# Mutating a nanobody against a FeoA family protein

The target was a FeoA family protein from Planctomycetaceae.

Target sequence: MNASLNDLRPGESAVITEIEGTDAISVRLMELGLFEGETIAMRGAAPLGDPREFLIGGTRVSLRRNESARVQIRRDA

Starting nanobody, numbered sequentially along the chain: QVQLVESGGGLVQAGGTLKLSCAASGSISDFIFVAWYRQAPGKQRELVASIRRRYRITYADSVKGRFTISKDNAENTLYLRMNSLKPEDTAVYYCKATSIEGGTPYRYWGQGTQVTVSS

Folding the sequences together gives this model.
């Protein structure tokens, strides 16, 4: 079952399993520090619901839904 | 094309130490992400340790305090020093690097090196 970072609700965390694509969005995600195996947490969203703020490796990153949709995740204990 | 070659694996008793090396044919300083992953039989591959840009280092909770990732830009080599080894660390260890070239990401994997920790 494919789950994306868009499925993560505030206060939840997950492990990144894949970054989809090879274009500028994918490059931006990698430059922000999103890689397979990293734990990412959802912090919240701006008042209009987008962008959404996440925490990865102690760093805050803001992603819009079309960007975070590229990030596949797994919710493992 | 970048090639990654792991070495330093083997059989070690619990409590022992190993140092894994990953030699890169390209300049390791040009990678935005370098990492060690491992995969035990019947399990999913997991991130063990990584170095991202700005020297951001991440460790899996299961190895924190025991493993140290480092890189040597002059030697084009990524290292994993593994102390206080446990049987649960038994796995094939893989080196991974990611570069951005001409706006395109490239992912490189080594072929893996076996680490076996006997109790």
């Amino acid at each position: 079952m494919n789950a994306s970072l868009n499925d993560l609700r505030p206060g939840e965390s997950a492990v990144i399993t894949e970054i989809e694509g090879t274009d500028a969005i994918s490059v931006r995600l990698m430059e922000l520090g999103l890689f397979e195996g990293e734990t990412i947490a959802m912090r919240g969203a701006a008042p209009l619901g987008d962008p959404r703020e996440f925490l990865i490796g102690g760093t805050r990153v803001s992603l819009r839904r079309n960007e975070s949709a590229r990030v596949q995740i797994r919710r493992d204990a | 094309q970048v090639q990654l070659v792991e070495s330093g694996g083997g059989l070690v008793q619990a409590g022992g130490t190993l140092k894994l090396s990953c030699a890169a044919s390209g300049s390791i300083s040009d990678f935005i992400f370098v990492a060690w992953y491992r995969q035990a039989p019947g399990k999913q591959r997991e991130l063990v340790a990584s170095i991202r840009r700005r020297y951001r280092i991440t460790y899996a909770d299961s190895v924190k305090g025991r493993f140290t990732i480092s890189k040597d830009n002059a030697e084009n080599t990524l290292y994993l020093r593994m102390n206080s080894l446990k049987p649960e660390d038994t796995a094939v260890y893989y080196c991974k690097a990611t570069s951005i070239e001409g706006g395109t990401p490239y992912r490189y994997w080594g072929q893996g090196t076996q680490v076996t920790v006997s109790s």

All structures and effects on binding were computed, not measured.

## CDR2 and the far end of CDR3

Design 1, p.Arg56Tyr + p.Pro105Ser + p.Arg107Ile, was predicted to be neutral relative to the starting nanobody, which remained the incumbent. In CDR2, Tyr56 lost the arginine's hydrogen bond to target Thr59, and in CDR3, Ile107 lost the one to the backbone of target Ile19. Nearby, Pro105 had rested on target Thr22, Val27 and Met30. Ser105 kept only Thr22 but formed a backbone-to-backbone hydrogen bond with it, using an amide hydrogen that proline lacks. The pose shifted, and gains and losses may have cancelled.

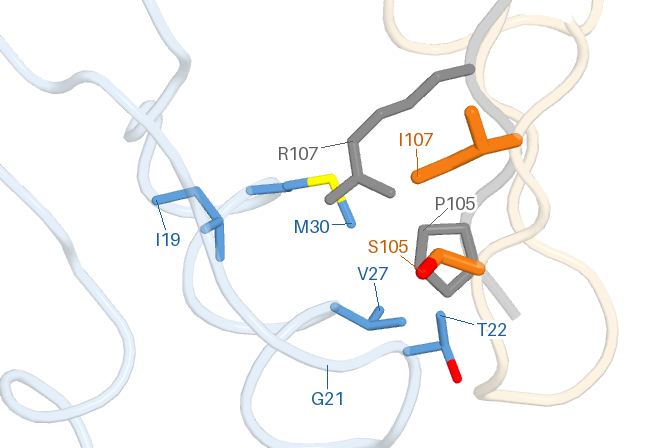
Mutations p.Pro105Ser + p.Arg107Ile near target Ile19, Thr22, Val27 and Met30, with old side chains in gray, new ones in orange and target residues in blue. These views use one predicted model apiece and draw its polar contacts as dashes; only those that persist from model to model count as bonds in the text.

Design 2 carried p.Ser50Tyr, and computed binding went down. Ser50 in CDR2 had hydrogen-bonded to target Glu38, whereas the variant could not be docked with confidence. The much larger tyrosine may have crowded that spot.

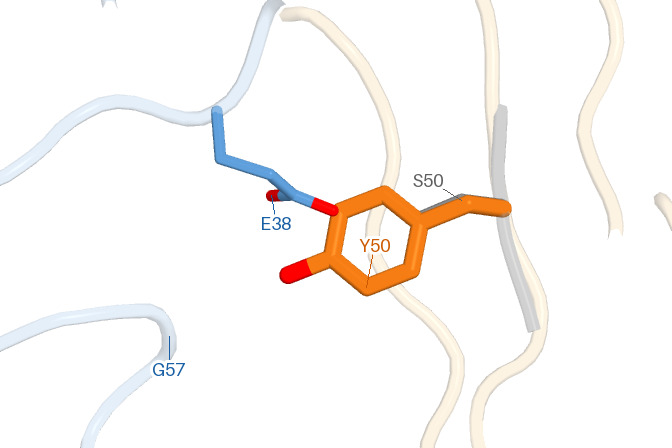
Mutation p.Ser50Tyr laid onto the incumbent's pose, with target Glu38 and Gly57.

In design 3, p.Arg107Lys was predicted to be harmless and was not retained. Lysine, also long and positively charged, preserved the hydrogen bond to the backbone of target Ile19. The pose moved: binder Arg56 gained a salt bridge to target Glu38, while framework Tyr37 stopped packing on target Glu36 and framework Gln44 on target Arg74.

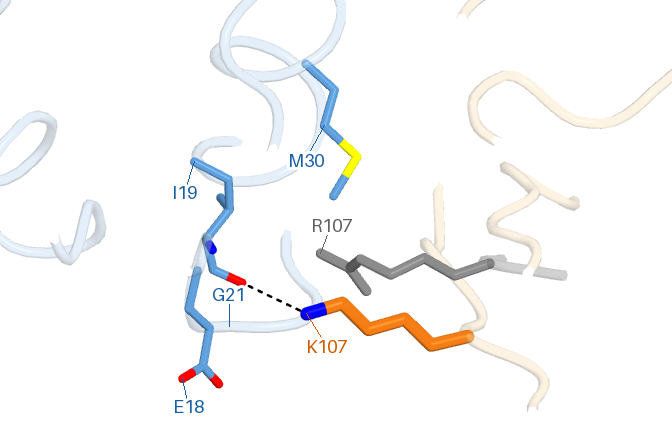
Mutation p.Arg107Lys with target Glu18, Ile19, Gly21 and Met30.

## Around target Val27, Met30 and Phe35

Design 4, p.Thr98Val + p.Ile100Tyr + p.Arg107Leu, was predicted to impair binding. In the incumbent's CDR3, Thr98 lay against target Phe35 and Ile100 against target Val27, while Arg107 bonded to the target backbone. The variant had no reliable pose. Leucine could not supply that side-chain bond, and tyrosine may have been too bulky beside Val27, but the effects could not be separated.

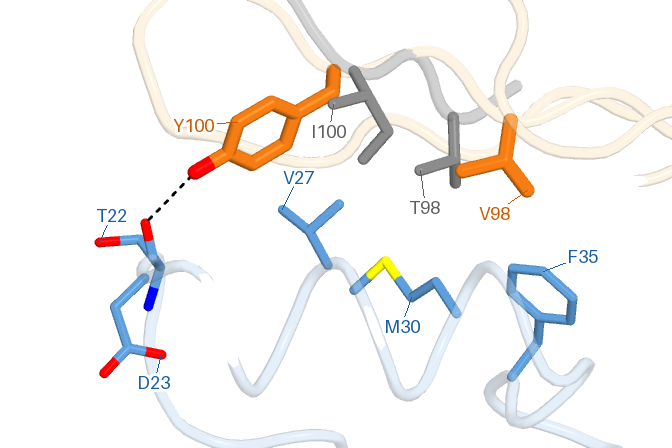
Mutations p.Thr98Val + p.Ile100Tyr with target Thr22, Val27, Met30 and Phe35.

For design 5, p.Ile32Leu + p.Ser50Gly + p.Thr104Pro, the prediction was deleterious. Ile32 in CDR1 had packed against target Met30 and Phe35, and Thr104 in CDR3 had only grazed target Thr22. Glycine removed the hydroxyl that bonded to target Glu38, and proline would have constrained CDR3. With the binding geometry uncertain, no single cause emerged.

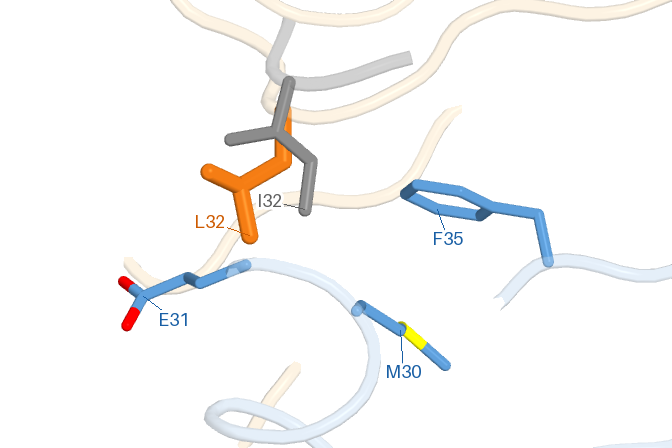
Mutation p.Ile32Leu with target Met30, Glu31 and Phe35.

Design 6 combined p.Arg56Lys + p.Gly103Phe + p.Arg107Asp and was predicted to be harmful. Both arginines had donated hydrogen bonds to the target, and Gly103 in CDR3 had brushed target Val27. No convincing complex emerged. Aspartate is a poor partner for a backbone carbonyl, and phenylalanine added bulk where there had been no side chain, so either could have contributed.

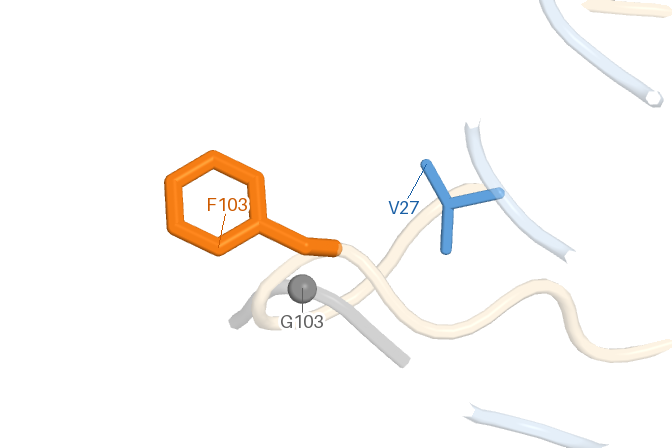
Mutation p.Gly103Phe laid onto the incumbent's pose, with target Val27.

With p.Phe33Lys alone, in design 7, computed binding went down. Phe33 in CDR1 had packed against the ring of target Phe35, and the lysine variant found no dependable pose. A positive charge near target Glu36 and Glu38 apparently did not, by itself, make up for losing a flat packing surface.

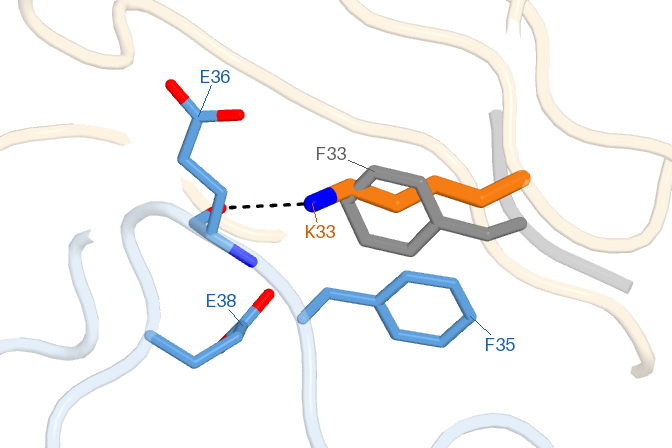
Mutation p.Phe33Lys with target Phe35, Glu36 and Glu38.

Design 8, p.Ile32Val + p.Arg56Ser + p.Thr98His, was predicted to be deleterious. Binder Ile32 and Thr98 had both touched target Phe35, and the mutations shortened the first and enlarged the second. Serine also lacked the reach of Arg56. A poorer fit around Phe35 was plausible, although the pose was too uncertain to show it.

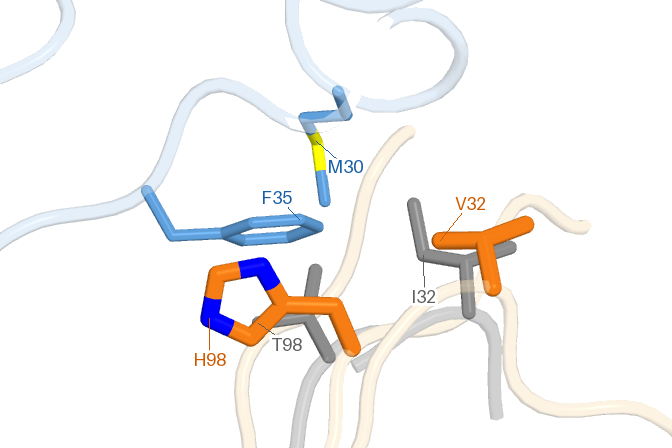
Mutations p.Ile32Val + p.Thr98His with target Met30 and Phe35.

The mutations of design 9, p.Phe33Tyr + p.Ser50Asp + p.Arg107Gly, were together predicted to impair binding. Tyrosine conserved the ring that had met target Phe35, but glycine removed the side chain that had reached target Ile19. Aspartate put a negative charge where Ser50 had bonded to target Glu38. Repulsion was a reasonable suspect, though no trustworthy pose was available to support it.

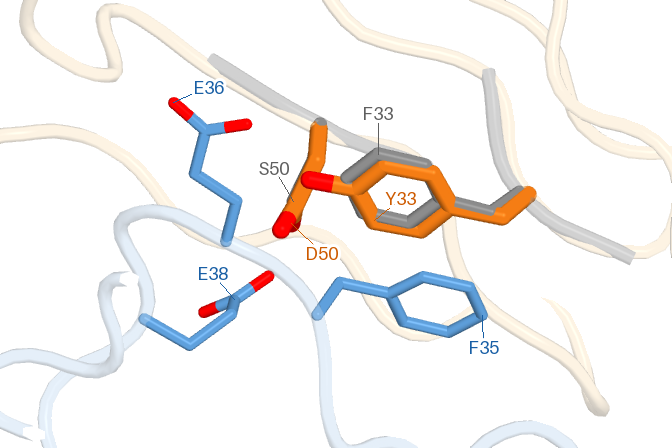
Mutations p.Phe33Tyr + p.Ser50Asp laid onto the incumbent's pose, with target Phe35, Glu36 and Glu38.

## CDR2 and the strand at target Glu38

Design 10, p.Thr58Ile, was predicted to improve binding and became the incumbent. Thr58 in CDR2 had packed against target Glu38, and the larger, nonpolar isoleucine covered Gly37 as well. Because glycine has no side chain, it leaves the strand's backbone open to close packing. Binder Arg56 also gained a salt bridge to Glu38, while Tyr37 and Gln44 lost target contacts. Much the same exchange had occurred in design 3 with no net effect, which pointed to the isoleucine's own packing as the likelier source of the gain.

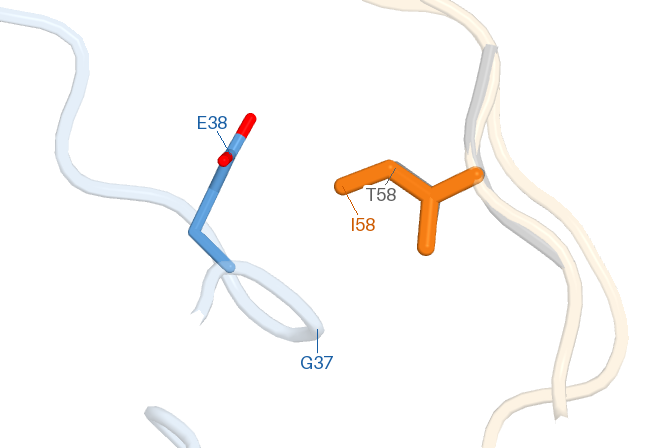
Mutation p.Thr58Ile with target Gly37 and Glu38, the old binder laid onto the new pose.

Design 11 added p.Arg52Trp + p.Ile100Tyr + p.Gly103Glu to this incumbent, and computed binding went down sharply. Arg52 in CDR2 had been packing on target Phe35 while forming a salt bridge with Glu38, a bridge that tryptophan could not make. The other mutations brought larger, more polar side chains close to target Val27. The variant could not be placed reliably on the target.

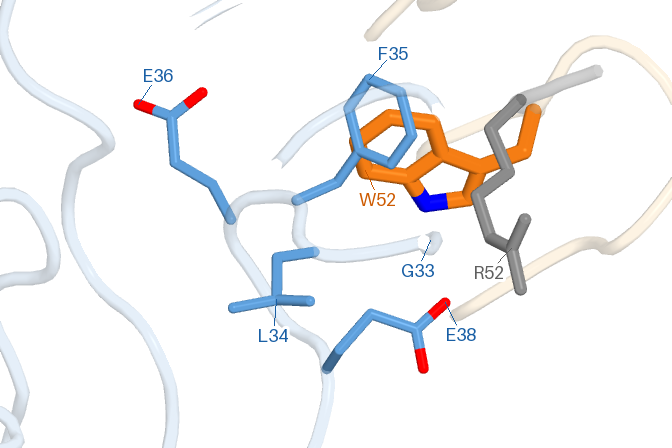
Mutation p.Arg52Trp laid onto the incumbent's pose, with target Gly33, Phe35, Glu36 and Glu38.

Design 12, p.Arg52Ile + p.Ile100His + p.Gly103Met, was predicted to be strongly deleterious. It too lacked a credible pose. Isoleucine removed the charge facing target Glu38, while histidine and methionine altered the surface facing Val27. This result and the previous one suggested that Arg52 mattered, but both designs also changed positions 100 and 103.

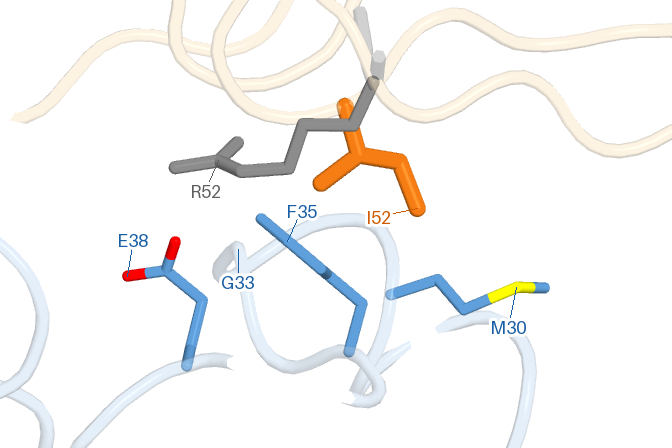
Mutation p.Arg52Ile with target Met30, Gly33, Phe35 and Glu38.

## CDR3 and the target helix

For design 13, p.Phe33Arg + p.Ile100Leu + p.Pro105Val, computed binding went up sharply, and it replaced the incumbent. Leu100 extended the isoleucine's contact with target Val27 to Met30. Val105 kept the proline's packing on target Thr22, Val27 and Met30, added Ser26, and formed a backbone-to-backbone hydrogen bond with Thr22. It thus combined the bond seen with Ser105 and the nonpolar contact that serine had given up.

In CDR1, Arg33 still lay against target Phe35 and also hydrogen-bonded to the backbone of Glu36. Its flat guanidinium group may have replaced the phenylalanine ring better than lysine had, although the two were tested in different backgrounds. Elsewhere, framework Tyr37 and Leu47 gained packing on target Glu36, while binder Lys96 lost its salt bridge to that residue and Ile32 lost contact with target Met30. The gain could be credited only to the three mutations together.

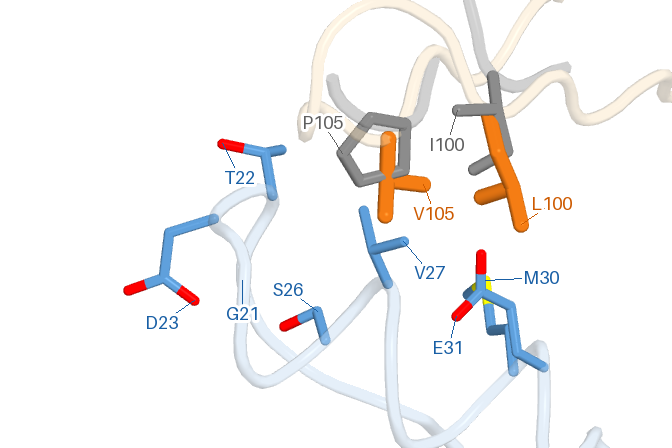
Mutations p.Ile100Leu + p.Pro105Val with target Thr22, Ser26, Val27 and Met30.

Design 14, p.Arg33Thr + p.Val105Tyr + p.Arg107Ile, was predicted to be very harmful. Threonine was probably too short to reproduce the contacts of Arg33, and tyrosine put a large ring where valine had fitted against the helix. Isoleucine could not replace the bonds from Arg107, which by then reached the backbone of both target Ile19 and Gly21. The modelled complex was too uncertain to apportion the loss.

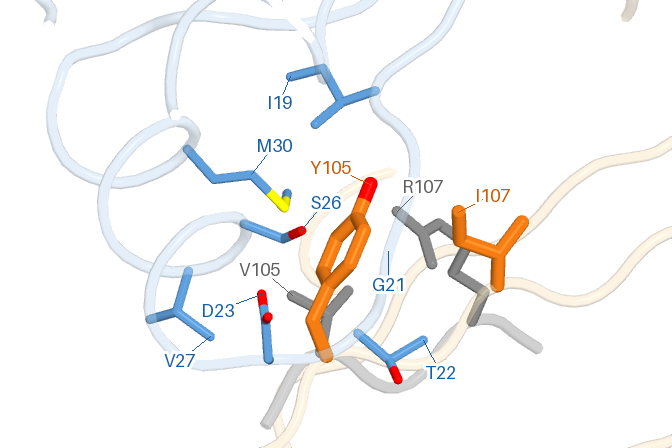
Mutations p.Val105Tyr + p.Arg107Ile with target Ile19, Gly21, Thr22, Val27 and Met30.

In design 15, p.Leu100Thr + p.Gly103Glu + p.Arg107Gly was predicted to impair binding. The smaller Thr100 touched target Val27 but no longer Met30, and Gly107 made no lasting contact. Glu103, replacing a glycine that had only skimmed the target, packed on Ala24 and formed a backbone-to-backbone hydrogen bond with it. Binder Ile32 and Arg52 also regained packing on target Met30 and Gly33, respectively. These additions apparently did not offset the losses at positions 100 and 107.

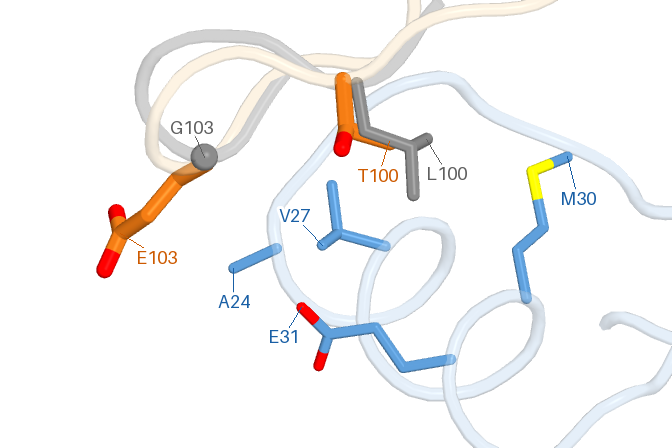
Mutations p.Leu100Thr + p.Gly103Glu with target Ala24, Val27, Met30 and Glu31.

Design 16 carried p.Val105Tyr alone, and computed binding went down steeply. Valine had nestled among target Thr22, Ser26, Val27 and Met30, whereas the tyrosine variant had no well-defined pose. Since proline, serine and valine had all been accommodated, the site probably lacked room for an aromatic ring. This mutation could by itself have accounted for the outcome of design 14.

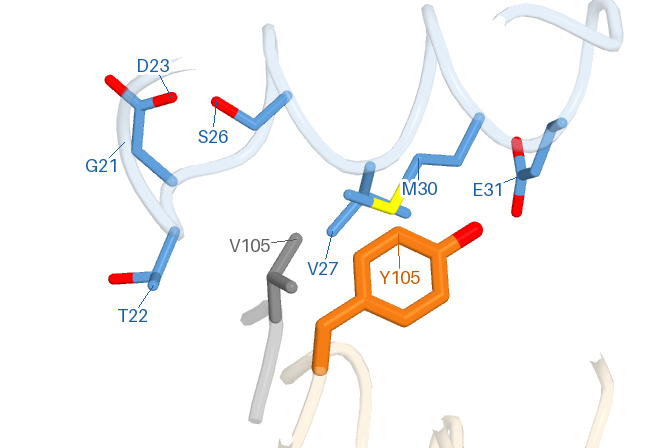
Mutation p.Val105Tyr with target Thr22, Ser26, Val27 and Met30.

## The interface as a whole

Design 13 was the best overall, carrying p.Phe33Arg + p.Thr58Ile + p.Ile100Leu + p.Pro105Val. It was predicted to bind far better than the starting nanobody, with moderate confidence in the modelled interface.

Its sequence was: QVQLVESGGGLVQAGGTLKLSCAASGSISDFIRVAWYRQAPGKQRELVASIRRRYRIIYADSVKGRFTISKDNAENTLYLRMNSLKPEDTAVYYCKATSLEGGTVYRYWGQGTQVTVSS

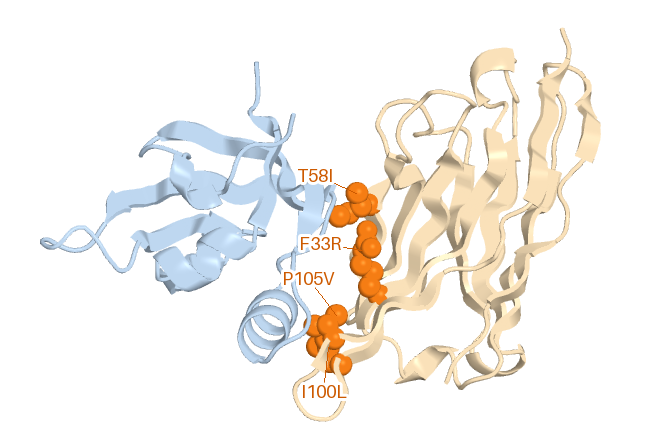
The whole final complex, with the target in pale blue, the binder in pale orange and the side chains that differ from the start as orange spheres.

Against the target helix at Val27 and Met30, the predictions favored compact aliphatic side chains: leucine at binder position 100 and valine at 105, whose backbone could also bond to target Thr22. At target Gly37 and Glu38 they favored nonpolar packing from Ile58, the only gain traced to a single mutation.

Around target Phe35, Glu36 and Glu38, they favored arginines able to combine packing with polar contacts. Binder Arg33 and Arg52 lay against Phe35, as did Ile32. Arg33 bonded to the Glu36 backbone, and Arg52 and Arg56 paired with Glu38, while framework Tyr37 and Leu47 covered Glu36. At position 107, a long hydrogen-bond donor suited the target backbone at Ile19, with lysine performing about as well as arginine in the starting background.

The clearest choices to avoid, each predicted to be harmful alone, were tyrosine at 105, tyrosine at 50 and lysine at 33. The predictions also disfavored replacing Arg52, placing polar or aromatic residues at 100, and substituting Gly103, although that evidence came only from combined mutations.